The target was a CENP-V/GFA domain-containing protein from Agaricomycetes.

Target sequence: MTEAKYRGGCLCGDVKIAIDVEPQLHALCHCTDCQQESGSANMPDVVFPPGSVKVVKGSTTLFDDEKPSGNHVRHYFCGRCGSSLWTSVDALGKVEAVKLGTFSGPDGTGTEFFKPTGELFVKSKQKWLPAVEGAQQWQGMPS

Starting minibinder: GPSEEQMAAMRAAFGPHAAAFYPTFVQQLREEGNPADNPDPMTPEEQIEAFRRWLENAKDAPLG

Computed backbone of the complex, before any changes:
């Protein structure tokens, strides 16, 4: 019997998470911090209300990143394999931005159902990437 | 959480993506403020302005 609406975990399988609510936002974030964290051109985030993520197997490691503003972005990742799982974002009321790659589909495949409807921080987007068709664009967060 | 009428007002004022954060803003106000500061005493116009300031303060907040 499956209790959670959404499930996911790290690459090595030590950490598993469950979420029982719908997300607030499906977005592709191009900010430079997301680029550094992912080691990629951007980070696809699925943003949930505060407290949505429940760890159901294992435990996460925390990197507590205090930004120049004094706000914290807290990164929860697997200490064994390094998979970034979600961030808690103080400036947005501690919403939980879950990294798209964390999710498992119903059959254990990818998460196509989380296609982004928005692109954030396009001011730092890599120029060689085309815009996501149908997604709305913002220089920073939606306003 | 916010009523559907409140959510419709926020979507009309800010669009659906920004308005999606309104429930989180309301939750933050209730948890951090005293009961007299909760959004229930605010007029619709005051609710919109308070949320506008919150969104403005967050406009450059990275997710990572």
């Amino acid at each position: 019997m499956t209790e959670a609406k959404y499930r996911g975990g790290c690459l090595c399988g030590d950490v598993k998470i469950a979420i029982d609510v719908e997300p607030q936002l499906h977005a592709l974030c191009h900010c430079t911090d997301c680029q550094q964290e992912s080691g990629s051109a951007n980070m696809p985030d699925v943003v949930f209300p505060p407290g949505s993520v429940k760890v159901v197997k294992g435990s996460t490691t925390l990197f507590d990143d205090e930004k120049p503003s004094g706000n914290h972005v807290r990164h929860y990742f697997c200490g064994r394999c390094g998979s970034s799982l979600w961030t808690s974002v103080d400036a947005l009321g501690k919403v939980e931005a879950v990294k798209l790659g964390t999710f498992s589909g119903p059959d254990g495949t990818g998460t196509e159902f989380f296609k982004p409807t928005g692109e954030l921080f396009v001011k730092s987007k890599q120029k060689w990437l085309p815009a996501v068709e149908g997604a709305q664009q913002w220089q920073g967060m939606p306003s | 959480g916010p009523s559907e009428e409140q959510m419709a007002a926020m979507r009309a004022a800010f669009g659906p993506h920004a308005a999606a954060f309104y429930p989180t803003f309301v939750q933050q106000l209730r948890e951090e403020g005293n009961p007299a500061d909760n959004p229930d005493p605010m007029t619709p116009e005051e609710q919109i302005e308070a949320f506008r300031r919150w969104l403005e303060n967050a406009k450059d907040a990275p997710l990572g």

All structures and outcomes below came from computational prediction, not measurement, and real binding may differ.

## F14S and K59E

With F14S and K59E, predicted affinity was lowered relative to the starting design, which remained the reference. Binder position 14 only grazed target S143 either way. E59, in helix 3, formed a salt bridge with target K123, but binder D60 lost its own, suggesting that a charge pair had merely been traded.

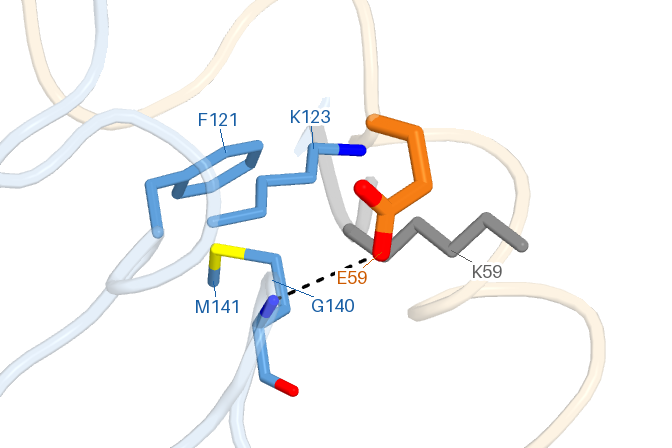
K59E near target F121, K123 and M141, with the old binder laid onto the new pose (old side chain gray, new orange, target residues blue). In every panel, a dashed line is a polar contact in that particular model; the text goes by what most predictions agree on, which may be fewer bonds.

## H17Q, A20S, Q47L and I48K

Predicted affinity for the mutant with H17Q, A20S, Q47L and I48K went up, and it became the reference. In binder helix 2, Q17 kept histidine's hydrogen bond to the target T117 backbone, lost another to T117, and gained one to W138 along with packing against Q136. S20 touched target Q24 as alanine had, and binder positions 47 and 48 made no lasting contact. The flexible amide may have suited this site, but its share was not isolated.

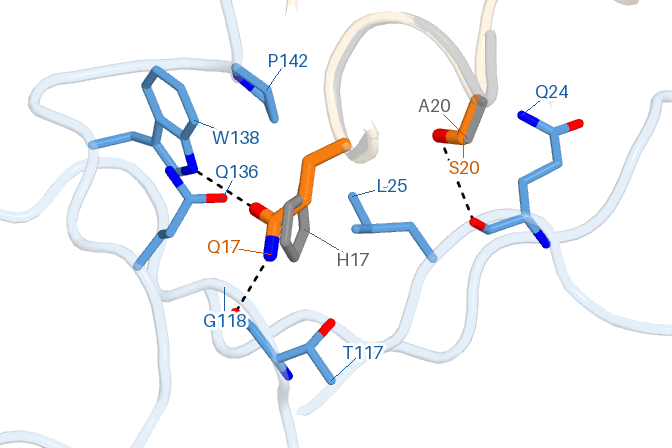
H17Q and A20S with target Q24, T117, Q136 and W138.

## T24F

For T24F, the computed verdict was strongly unfavorable, and no reliable complex emerged. Threonine, in binder helix 2, had hydrogen-bonded to target Q24 and nestled against P50, G93 and V95. A phenyl ring lacks the hydroxyl and probably needed more room than this site offered.

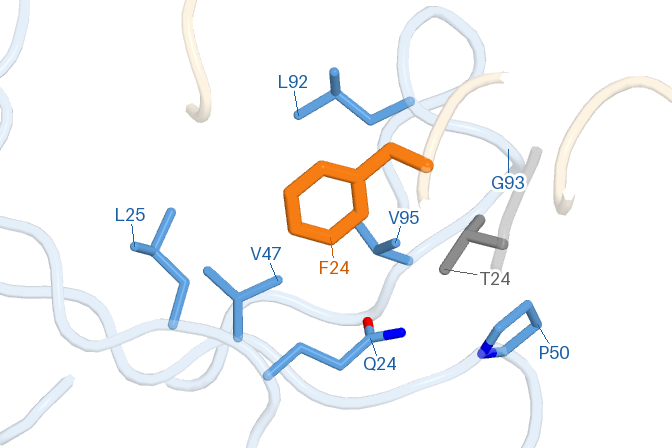
T24F among target Q24, P50, G93 and V95.

## Q17V and K59E

The Q17V and K59E mutant was expected to bind far more weakly than the reference and could not be placed with confidence. Valine cannot reproduce glutamine's side-chain hydrogen bonding near target T117 and W138, a plausible cause, although K59E may have contributed.

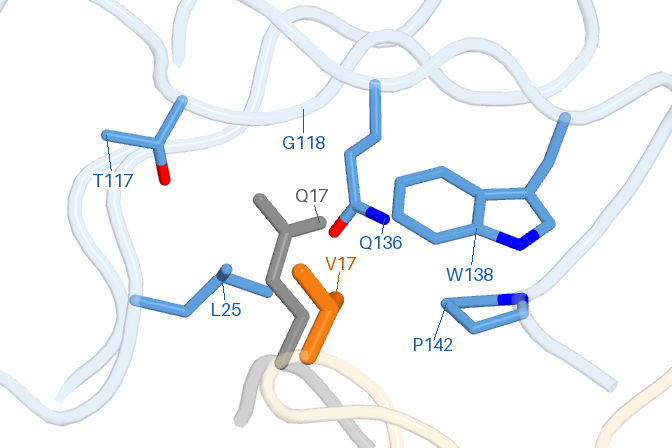
Q17V beside target L25, T117, Q136 and W138.

## Q28A and A61D

Together, Q28A and A61D greatly weakened modelled binding. Both binder positions had been marginal contacts. D61, in the terminal loop, acquired hydrogen bonds to target S69 and N71, while binder Q17 lost target W138 and P142, and binder A18 lost target S143. The new bonds may have come at the cost of seating helix 2 properly.

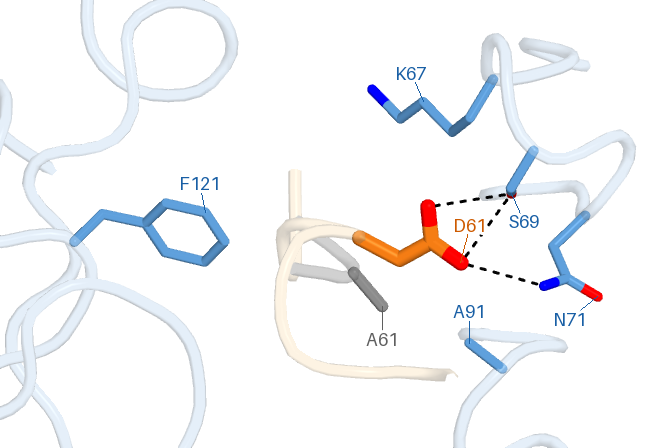
A61D near target S69, N71 and A91.

## T24L and L55A

Predicted affinity after T24L and L55A was sharply reduced, with no dependable binding mode. Binder L55, in helix 3, had only brushed target P142, though it might have supported the fold. Leucine at 24, like phenylalanine, added bulk and removed the hydroxyl, making it the likelier cause.

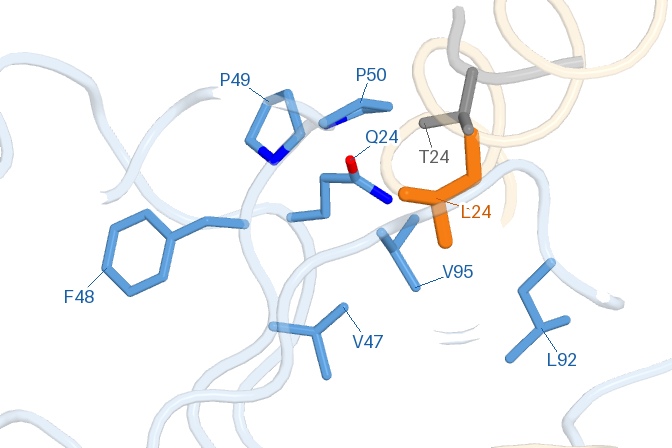
T24L near target Q24, P50 and V95, with the mutant laid onto the earlier design's pose.

## F14H, A18I, P62V and L63F

With F14H, A18I, P62V and L63F, computed affinity fell far below the reference's, and the complex was left uncertain. Binder A18 had rested against target P142 and S143, binder P62 against target C31 and K67, and binder L63 against target D45 and M141. Crowding or a loosened terminal loop was conceivable, but no single substitution could be blamed.

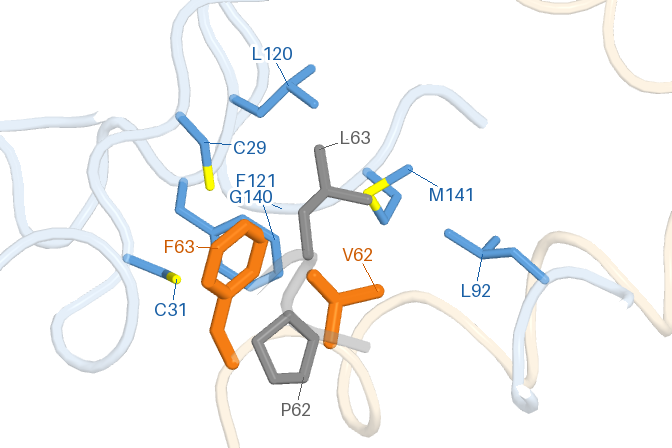
L63F and P62V near target C29, C31 and M141, with the mutant laid onto the earlier design's pose.

## T24S and L29K

Predicted affinity for the T24S and L29K mutant rose, making it the new reference. Binder S24 gave up target Q24 and V95, stayed against P50 and G93, and hydrogen-bonded to the L92 backbone. Binder Q17 and Q28 gained hydrogen bonds to target T117 and the D90 backbone, respectively, and binder F21 reached target P142. Shedding a methyl group perhaps let helix 2 settle better, although K29, which made no persistent contact, could have helped indirectly.

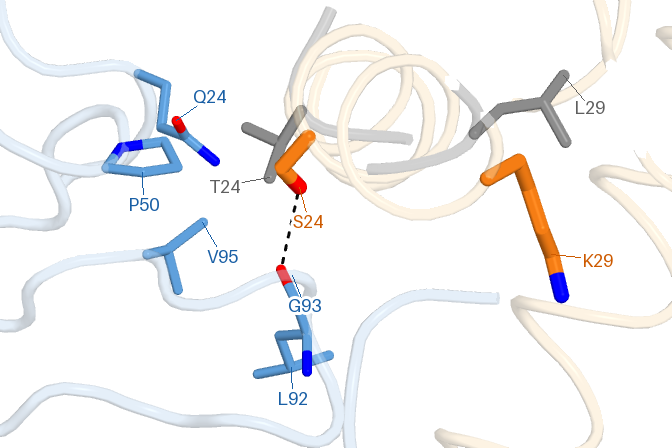
T24S with target P50, L92 and G93, in the mutant that also carried L29K.

## S24V, K59S, P62H and L63F

For S24V, K59S, P62H and L63F, the modelled verdict was heavily unfavorable, with no credible placement. Valine removed the hydroxyl that had engaged the target L92 backbone, while the other substitutions disturbed binder residues lying against target M141, K67 and D45. Either region could have been responsible.

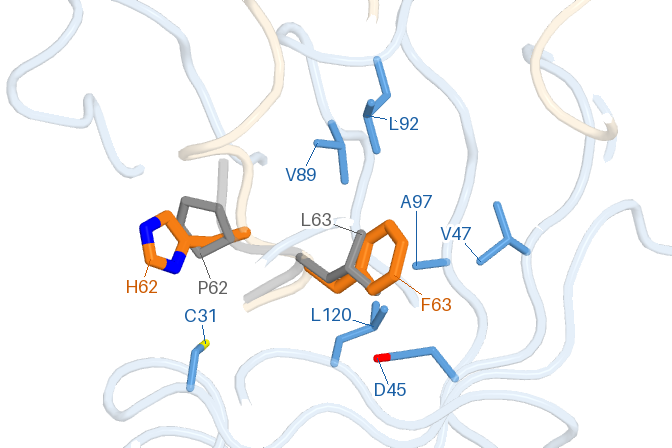
L63F and P62H near target C31, D45 and L92.

## F14I, F21W, D60P and L63E

Binding of the F14I, F21W, D60P and L63E mutant was expected to be much weaker than the reference's, and its orientation was unresolved. Tryptophan enlarged a binder ring enclosed by target L25, L92, V95, M141 and P142. Proline removed the acid that had paired with target K123, and glutamate put negative charge where leucine had met target D45. Any of these might have been costly.

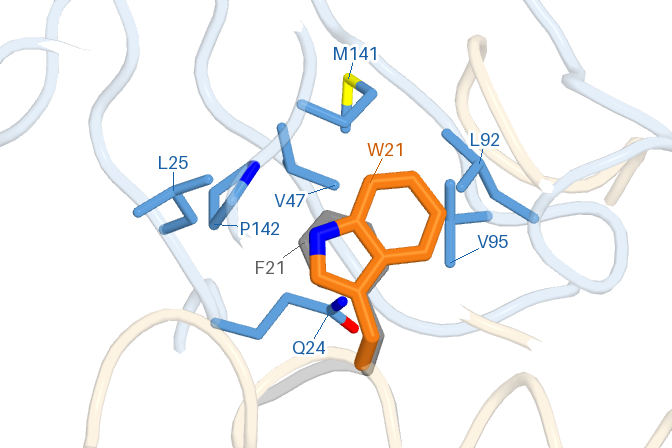
F21W among target L25, L92, V95 and M141, with the mutant laid onto the earlier design's pose.

## S20A

Reversing an earlier substitution, S20A weakened predicted binding, so serine was retained. Both residues packed against target Q24 and hydrogen-bonded to it through their backbone. Binder Q27 gained contact with target P50, while binder Q28 lost its bond to the target D90 backbone. Serine's advantage was therefore probably indirect, since the local contacts did not explain it.

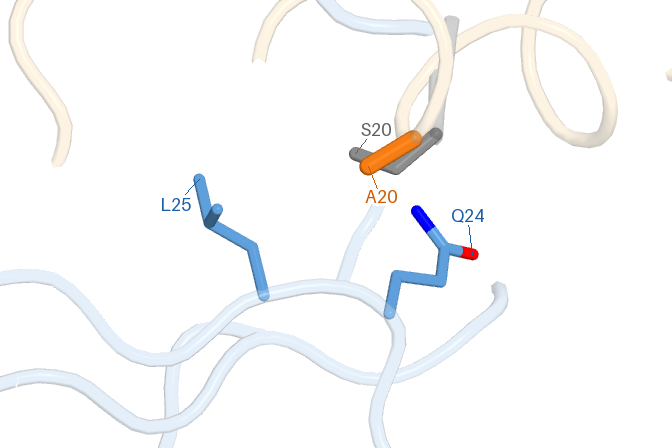
S20A beside target Q24 and L25.

## F21V

Computed affinity after F21V was greatly reduced, and no convincing complex formed. Phenylalanine had reached from binder helix 2 into the hydrophobic patch around target L25, L92, V95 and M141. Valine, though also nonpolar, was presumably too short to fill it.

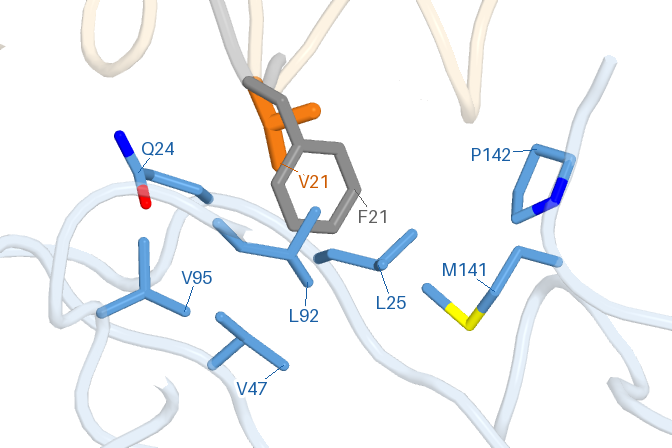
F21V facing target L25, L92, V95 and M141.

## Q17N and K59A

With Q17N and K59A, predicted affinity was lowered substantially. Binder N17 hydrogen-bonded to target T117 and Q136, but lost glutamine's bonds to W138 and the T117 backbone. Binder A59 lost the backbone pairing with target M141, and binder A18, F21 and S24 each shed a contact. The shorter amide may have displaced helix 2, though the two substitutions were not separated.

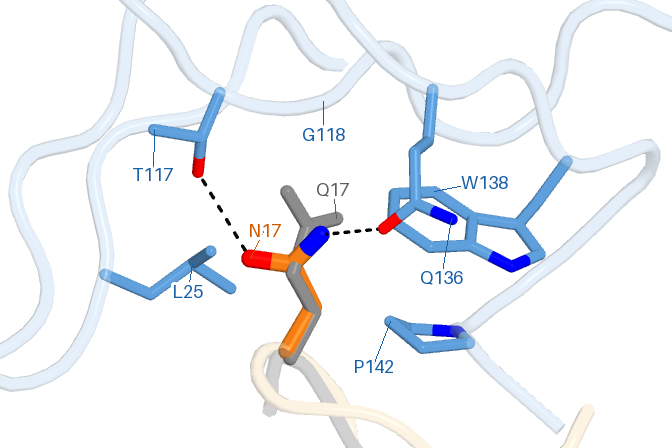
Q17N with target T117, Q136 and W138.

## F21Y

Predicted affinity for F21Y went down steeply, leaving no trustworthy pose. Tyrosine added only a hydroxyl, but among target L25, L92 and V95 that group probably lacked space or a polar partner. With the valine and tryptophan mutants, this suggested a site selective for both size and nonpolar character.

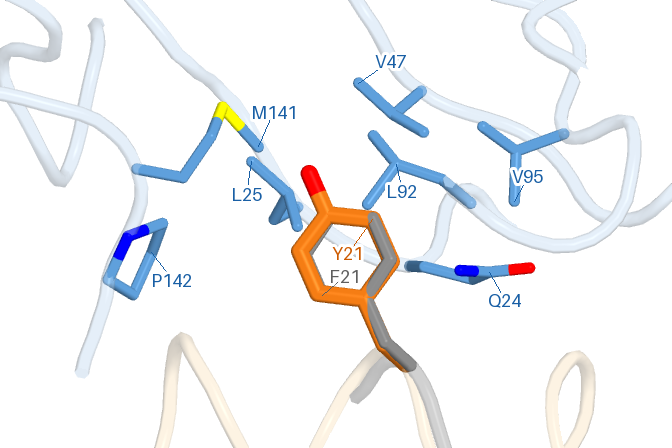
F21Y facing target L25, L92, V95 and P142.

## G64A

For G64A, the computed verdict was favorable, and this mutant became the reference. The binder's terminal glycine had held target K67 through its backbone. Alanine kept that hydrogen bond, made another to H75 and packed against D33, C34 and E37, although binder P62 lost target C31. The added methyl group probably filled a small recess and may have restrained the chain end.

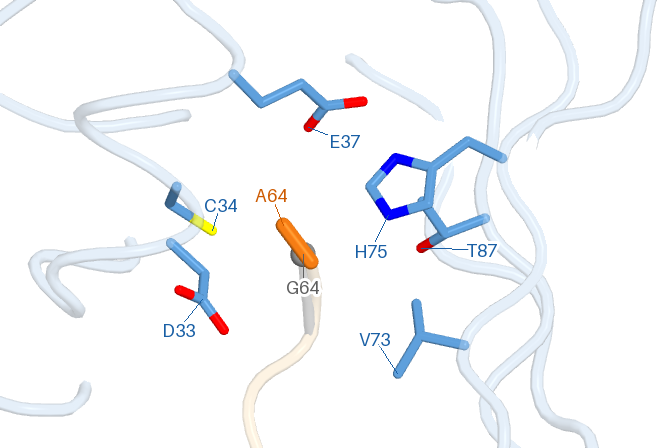
G64A among target D33, C34, E37 and H75.

## L63M

L63M was expected to bind more weakly than the reference and was not kept. Binder M63 preserved packing with target M141 and the backbone hydrogen bond to T87, but exchanged D45 for C29. Binder P62 also gained target D33. The contacts gave no clear reason for the loss; branched, less flexible leucine may simply have fitted better.

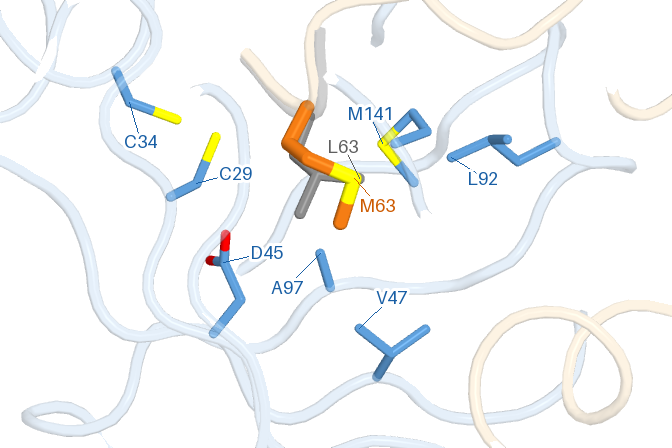
L63M near target C29, D45 and M141.

## What the predictions favored

The best design carried H17Q, A20S, T24S, L29K, Q47L, I48K and G64A. It had a confidently modelled interface and was predicted to bind far better than the starting design.

Final sequence: GPSEEQMAAMRAAFGPQAASFYPSFVQQKREEGNPADNPDPMTPEELKEAFRRWLENAKDAPLA

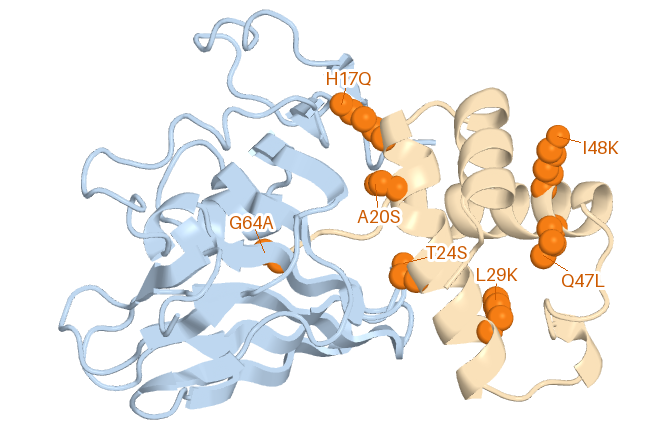
The final complex, with the target pale blue, the binder pale orange and side chains that differ from the start as orange spheres.

Binder helix 2 and the C-terminal end carried the interface. In the helix, the predictions favored phenylalanine at 21 for the target's hydrophobic patch, glutamine at 17 to reach target T117 and W138, serine at 20, and a small hydroxyl-bearing residue at 24 beside target P50 and G93. Binder A18 lay against target P142, and binder Q28 bonded to the target D90 backbone.

Toward the C-terminus, they favored leucine at 63 and alanine at 64. Binder W54 packed against target L92, the binder K59 backbone paired with target M141, and binder D60 supplied an acid for target K123.

The clearest things to avoid were a smaller or more polar residue at 21 and bulk at 24. Shorter side chains at 17 and replacements at 59 or 62 also fared poorly in the predictions, though only in combination with other substitutions.